The surface covered by the binder comprised a stretch of helix bearing leucines and glutamates, a neighbouring strand of mostly polar residues, and the strands and loops around them. It belonged to a DUF177 domain-containing protein from Thermincola, and the binder was a helical miniprotein of 83 residues. All structures and effects on binding described here came from a structure prediction model and are presumably reasonable guesses, not measurements.

The target sequence was: MVIDISKVKRTPELRETFQLREQMEPITNGKDRIEFSEPVEITGKIENTGGKLIVLGNISARLRLTCSRCLEQYPHELATSFERAFRLTPEDASAEGSEEETEIISGEKLDLTDMIVESILLELPMKQVCSEECKGLCKKCGINLNKTACNCEDDDIDPRFEVLKNYFKS

The starting binder was: DDYEEYKELIKELIRLLERHVKELMRELRRGGDPEEVIEKFYRIARFYLNIAKQEMGNKEEELIQEYKRDAFRFLRRLRRVAQ

This is the structural model for those sequences.
């Protein structure tokens, strides 16, 4: 996801809007796997403040997530935003001087992919469930209780008696 | 003053996140798995972001952005060590 910054980079106080719509590859972050069912949409603004380039973006995405209770994939709509600053030259170092605070922009294009991925990962729901009413899987047979009733018995048997039951079978 | 309370909450959440990040950096230096450490970062960062949103709702978007800016700064710190 790349934008052309050649004009805004050279023109102090210039502000431009941009729009991107591109299919993204799935994101993997440890056990998190995020798939995109549609192209991701980005709308934003880029501004030259004389010494820095400020990028603001709004992300709209339709994700396919996996329910933590029933393991089915379900759609999740996500909207979030990012803001990022870049230095235009090495000599524009701020008095604060941290390498982490000041990325230097080089070239005529800016790749937004990392900002988008980071923003999506931060905005993921804490609890990934297809529905608050999700019944999950049957503990005995693994069937999805949202789709099918399960005939797994039985009445609560004291675990101590379960051992005896097997012992006296013959 | 709600704004001053929210401002103090954001400062505390950022401080708590940074404390966790320092421990994650030590884990990386001891040879911890970078993917696992980055996953832990996101889980912790989301936890604190959720607290901020629960307390503020949509009222103080700039304070939420302040938290996010620092969280991404910490993430870049972690990624540098992981390389």
């Amino acid at each position: 996801m790349v934008i052309d910054i050649s004009k805004v980079k050279r023109t102090p106080e210039l502000r431009e809007t941009f729009q991107l719509r591109e299919q993204m590859e799935p994101i993997t972050n440890g056990k998190d796997r995020i798939e995109f069912s549609e192209p991701v949409e980005i709308t934003g603004k880029i501004e030259n403040t004389g010494g820095k380039l400020i990028v603001l973006g709004n992300i709209s995405a339709r994700l396919r997530l996996t329910c933590s209770r029933c393991l089915e994939q379900y759609p999740h709509e996500l909207a979030t935003s990012f803001e990022r600053a870049f230095r235009l030259t090495p000599e524009d170092a701020s008095a604060e001087g941290s390498e982490e605070e000041t990325e230097i922009i080089s070239g005529e294009k800016l790749d937004l992919t990392d900002m988008i991925v980071e923003s999506i990962l931060l905005e993921l729901p804490m609890k990934q469930v297809c529905s608050e009413e999700c019944k999950g899987l049957c503990k005995k047979c693994g069937i999805n209780l949202n789709k099918t009733a399960c005939n797994c018995e039985d009445d609560d048997i004291d675990p101590r008696f379960e051992v005896l039951k097997n012992y006296f079978k013959s | 003053d709600d704004y001053e309370e929210y401002k103090e909450l954001i400062k505390e959440l950022i401080r708590l996140l940074e404390r966790h990040v320092k421990e994650l950096m030590r884990e990386l230096r001891r040879g911890g798995d970078p993917e696992e450490v980055i996953e832990k970062f996101y889980r912790i960062a989301r936890f604190y972001l959720n607290i901020a949103k629960q307390e503020m709702g949509n009222k103080e978007e700039e304070l939420i952005q302040e938290y996010k800016r620092d969280a991404f700064r910490f993430l870049r710190r972690l990624r540098r060590v992981a390389q």

The binder met the target with its second and third helices. From helix 2, Y42, R46 and L49 gathered around target L122, F47 and N50 lay against target M126, and K53 paired with target E123. From helix 3, Q65, K68 and R69 reached the target strand at S81, T80 and E83, respectively, while F72 and L75 rested on target E118. Each round edited the template, meaning the best design so far, and was judged against it.

Round 1 introduced R79Q, and predicted binding was unchanged. This helix 3 arginine only grazed target E118, as did the glutamine, so removing the charge appeared to cost little. The edit was not kept.

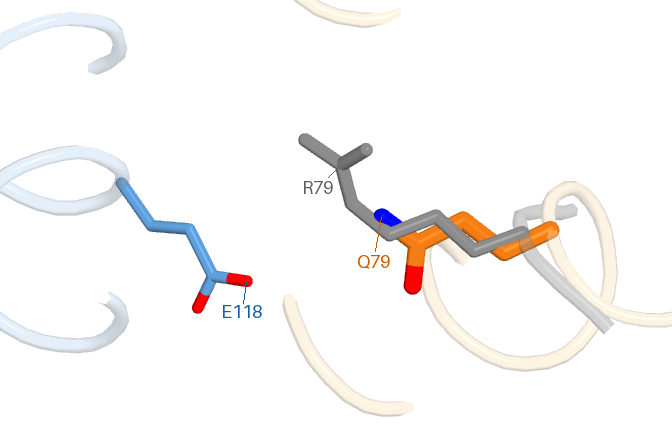
Binder edit R79Q beside target E118, with the old side chain in gray, the new one in orange and target residues in blue. The close-ups each come from a single predicted structure, whose polar contacts are dashed; the discussion ignores those that don't recur across predictions.

In round 2, R46F was predicted to impair binding severely. The helix 2 arginine had hydrogen-bonded to the backbone of target L121 while lying against target L122 and L124. With phenylalanine, the binder could not be placed reliably. A phenyl ring offers hydrophobic surface but no hydrogen-bond donor, which may explain the loss.

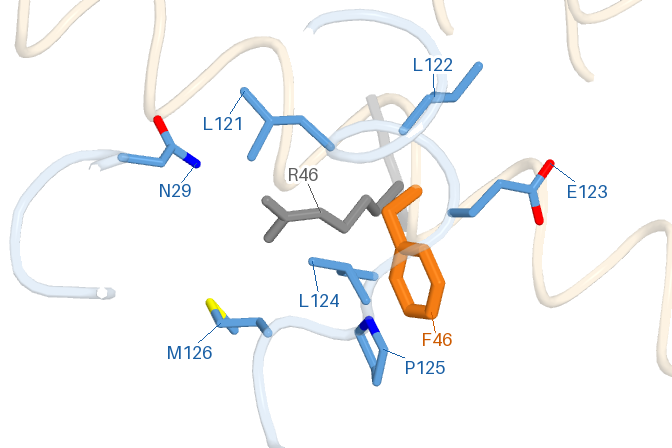
Binder edit R46F with target N29 and L121 through M126.

Round 3 combined Y42L/K53H, and predicted binding was reduced. On helix 2, the tyrosine had covered target L121 and L122, whereas leucine reached only L121, and histidine replaced the lysine's salt bridge to target E123 with a hydrogen bond. New contacts from binder R46 to target M126 and binder F72 to target S119 evidently did not compensate. Either shortened side chain could have been responsible.

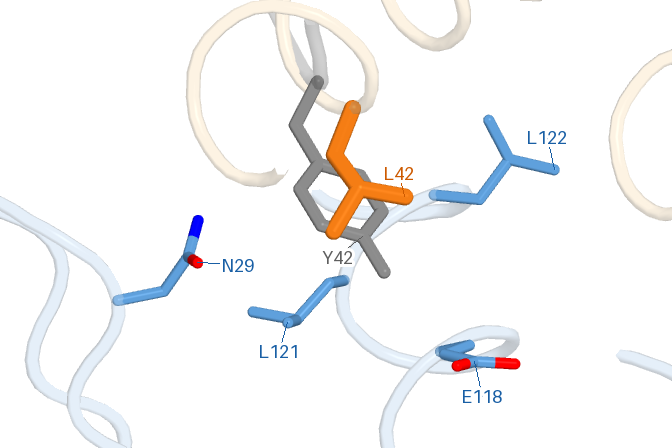
Binder edit Y42L with target N29, E118, L121 and L122.

R43K, in round 4, was predicted to be harmless but was not adopted. Neither side chain at this helix 2 position held a lasting contact with the target, and the positive charge was conserved.

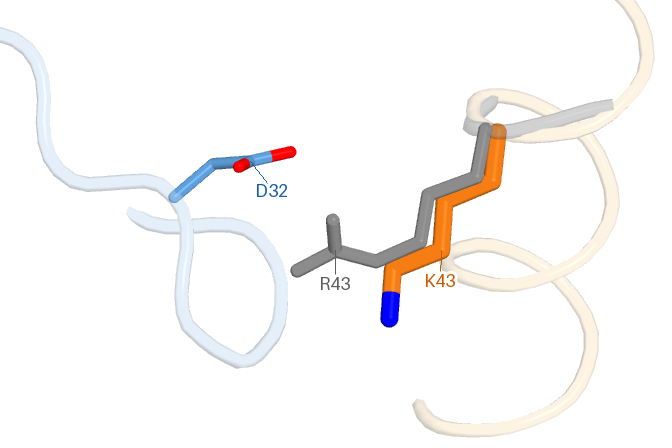
Binder edit R43K with target D32.

Round 5 tried R46Y, which greatly reduced predicted binding. As with phenylalanine, no dependable bound arrangement emerged. Tyrosine can donate a hydrogen bond, but its rigid ring probably could not follow the path by which arginine passed target L122 and L124 and bonded to the L121 backbone.

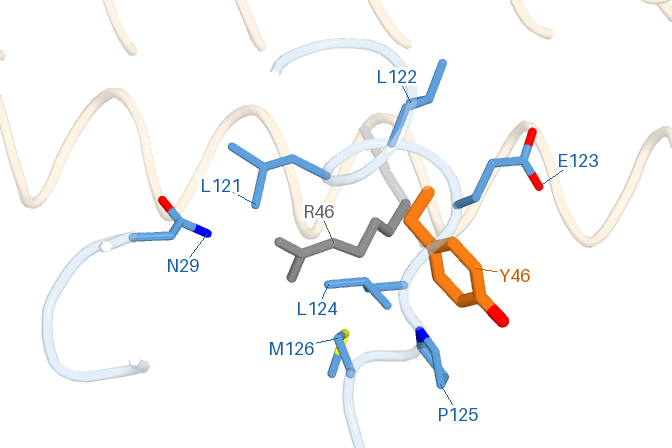
Binder edit R46Y with target N29 and L121 through M126.

With Q65A/R80N in round 6, predicted binding stayed about level, and the template stood. On helix 3, alanine gave up the glutamine's hydrogen bond to target S81, while asparagine brushed target E100 where the arginine had lacked a regular partner. Binder F72 also gained contact with target S119. The bond to S81 thus seemed dispensable, although the other changes could have masked its loss.

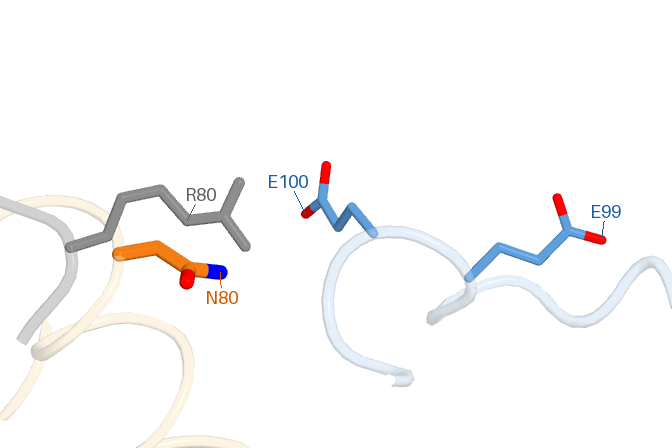
Binder edit R80N with target E99 and E100.

Round 7 made the edit E39N, with no appreciable effect on predicted binding. The helix 2 glutamate had lain against target N29 and G30, close to the like charge of target D32. Asparagine removed that apparent repulsion and hydrogen-bonded to N29 but left G30, while binder R46 picked up target M126. The tidier chemistry brought no net gain, and the edit was dropped.

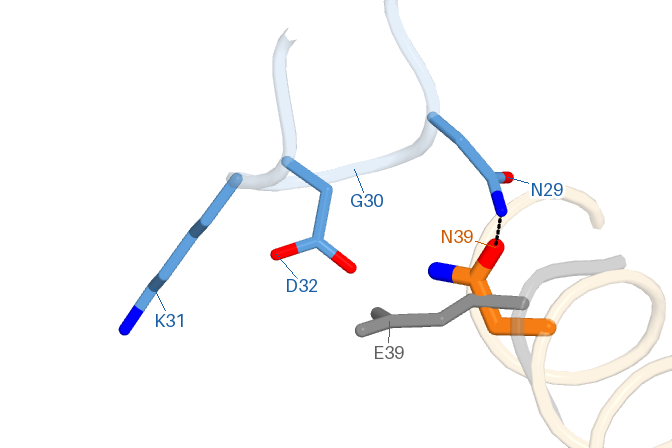
Binder edit E39N with target N29, G30, K31 and D32.

Predicted binding was unchanged by N50K in round 8. The helix 2 asparagine had rested on target M126, which lysine scarcely reached. Added contacts from binder R46 to M126 and binder F72 to target S119 may have made up the difference. The template remained the starting design.

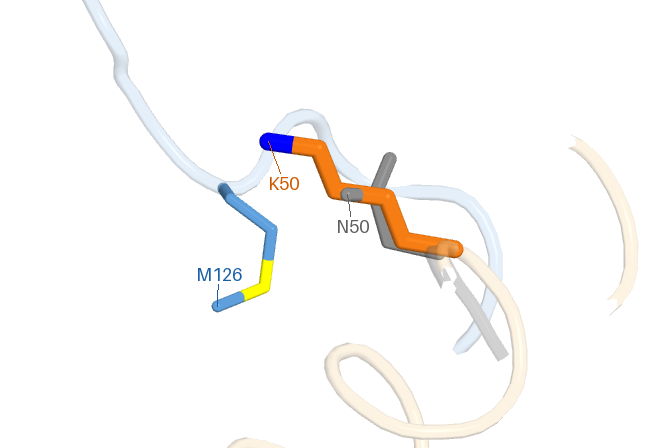
Binder edit N50K with target M126.

In round 9, Y42F was predicted to improve binding. The tyrosine had lain on target L121 and L122, and the phenylalanine settled against target E118 and L121. Elsewhere, binder R76 gained a hydrogen bond to the backbone of target E101. Removing the hydroxyl plausibly spared the cost of taking a polar group out of water, while preserving the broad ring that leucine had lacked. This design became the template.

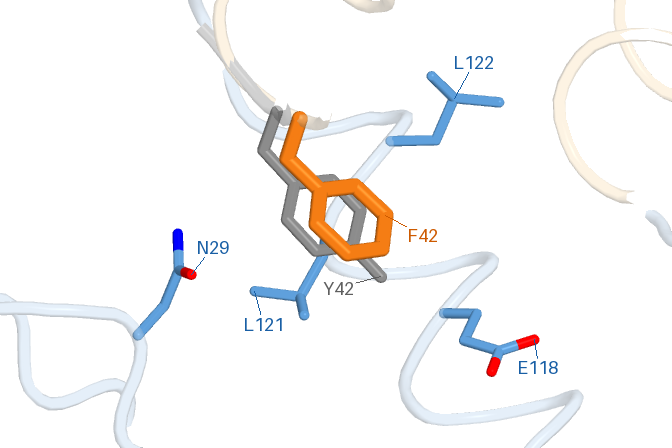
Binder edit Y42F with target N29, E118, L121 and L122.

Round 10 reversed a charge with K22D, leaving predicted binding as it was. The position lay on helix 1, and neither residue engaged the target. The edit was not retained.

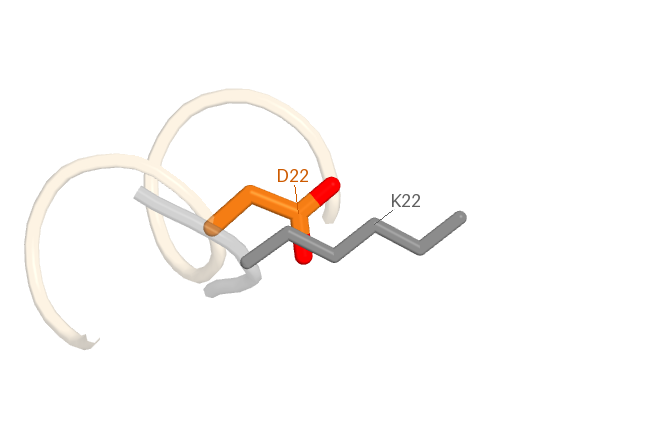
Binder edit K22D, with no target residue near enough to draw.

M56L, in round 11, was predicted to be harmful. Neither methionine nor leucine at this helix 2 position made sustained contact with the target, so the contacts did not explain the result. The branched leucine might have disturbed the binder's own packing.

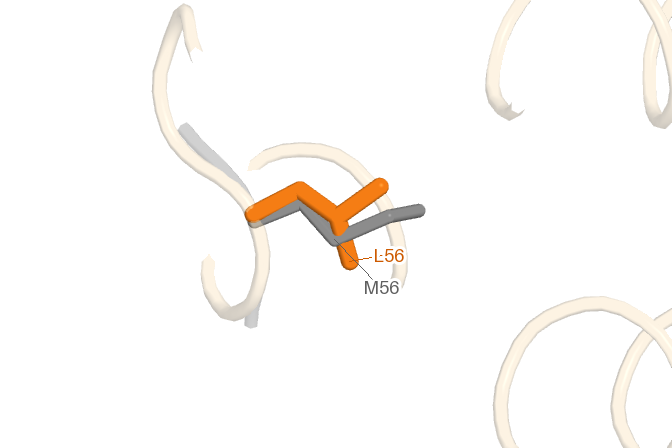
Binder edit M56L, with no target residue close enough to show.

Round 12 paired M25E/E66R and lowered predicted binding. Neither position, on helices 1 and 3 respectively, held onto the target before or after. However, binder R76 lost its hydrogen bond to the target E101 backbone and its contact with target E103, and binder R77 lost a salt bridge to E101. The effect therefore looked indirect, perhaps a shift of helix 3, and could not be assigned to either edit.

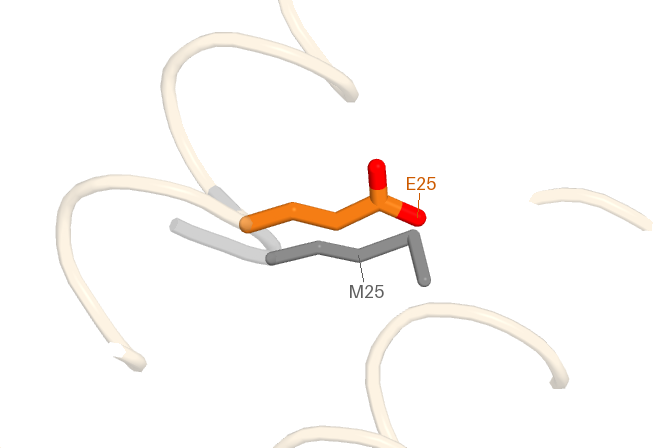
Binder edit M25E, with no target residue within drawing range.

In round 13, R46F/R80M sharply reduced predicted binding and left the binder's position uncertain. Binder R80 had only skimmed target E100 and E101, whereas R46 had supplied the hydrogen bond to the target L121 backbone. Since R46F alone had been similarly damaging, it was the likely cause.

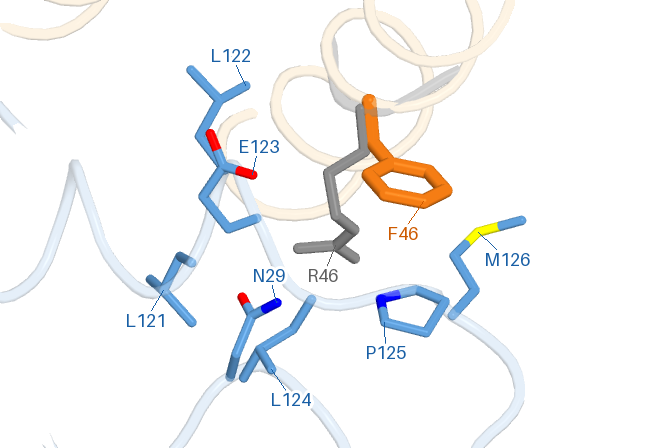
Binder edit R46F with target N29 and the segment from L121 to M126.

E39A/E66R, in round 14, was predicted to be harmless, and the template was left alone. Alanine kept contact with target N29 but not G30, binder R66 found no stable partner on the target, and binder R80 gained a salt bridge to target E101. The tolerance of E66R here cast suspicion on M25E in round 12, without proving the point.

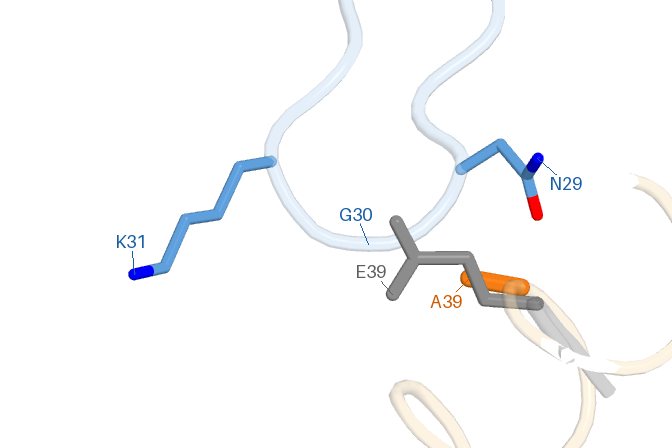
Binder edit E39A with target N29, G30 and K31.

Round 15 introduced Q65M/R79K, and predicted binding was improved. Where glutamine had hydrogen-bonded to target S81, methionine lay along target S81, F82 and E83. In this template binder R79 formed a salt bridge with target E118, which lysine preserved. A flexible, nonpolar side chain covering more of the strand was the more evident explanation, but neither edit was tested alone. Both were carried into the new template.

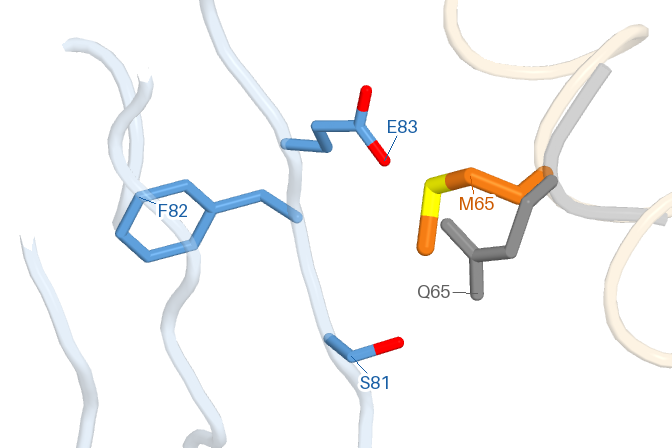
Binder edit Q65M with target S81, F82 and E83.

F72W, in round 16, left predicted binding essentially unchanged. The helix 3 phenylalanine had sat on target E118 and L122. Tryptophan kept L122 and spread to target F82, R84 and S119, but it left E118, and binder R76 lost its contact with R84. The larger ring apparently traded some contacts for others, and it was not kept.

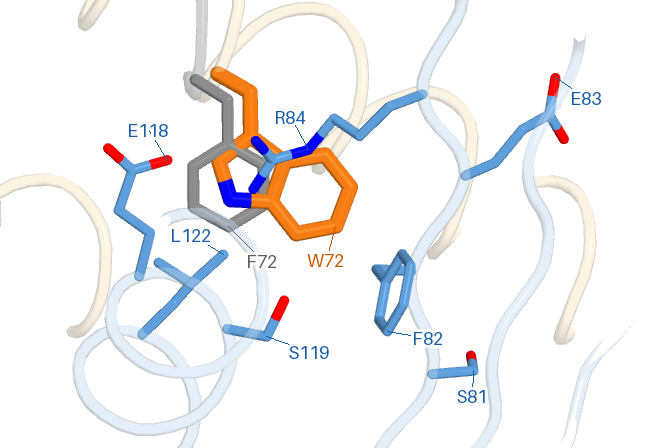
Binder edit F72W with target S81 through R84, E118, S119 and L122.

In round 17, K68L was predicted to impair binding greatly. The helix 3 lysine had spanned the target's strand and helix, hydrogen-bonding to T80 while leaning on L122. The leucine variant yielded no trustworthy placement. Leucine is shorter and lacks the amino group, so it presumably could not serve both roles.

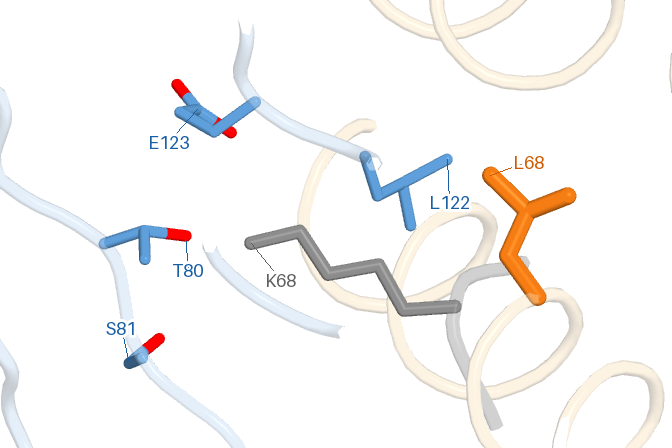
Binder edit K68L, laid onto the earlier design's pose, with target T80, S81, L122 and E123.

The best design overall was that of round 15, carrying Y42F/Q65M/R79K. Its predicted binding was greatly improved over the start, and its interface was modelled with confidence.

Its sequence was: DDYEEYKELIKELIRLLERHVKELMRELRRGGDPEEVIEKFFRIARFYLNIAKQEMGNKEEELIMEYKRDAFRFLRRLKRVAQ

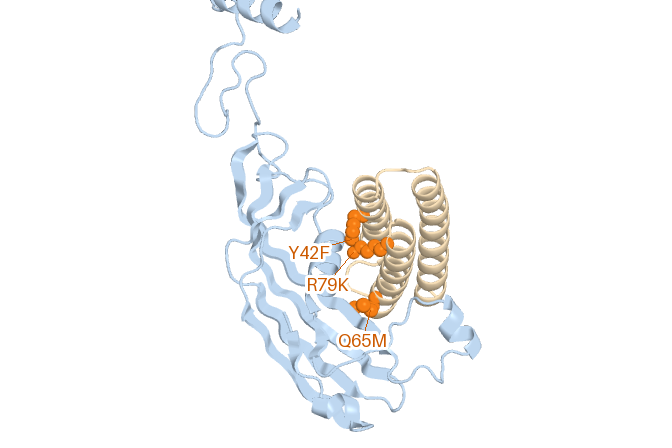
The final complex, with the target in pale blue, the binder in pale orange and the side chains that differ from the start as orange spheres.

Taken together, the predictions favored a binder that covered target L121 and L122 with nonpolar surface and secured it with long, hydrogen-bonding side chains. Binder R46, bonded to the target L121 backbone, and binder K68, bonded to target T80, were the most sensitive positions tested. Around them, the preferred binder had phenylalanine at 42, either phenylalanine or tryptophan at 72, and methionine at 65 along the target strand, accompanied by lysine at 79. Basic residues matched the acidic rim, with binder K53, R69, R77 and K79 pairing with target E123, E83, E101 and E118, respectively. Binder positions 22, 39, 43 and 50 tolerated the replacements tried. The predictions argued against aromatic rings at 46, leucine at 68 or 56, and the combinations Y42L/K53H and M25E/E66R, and against assuming that a position outside the interface could be changed freely.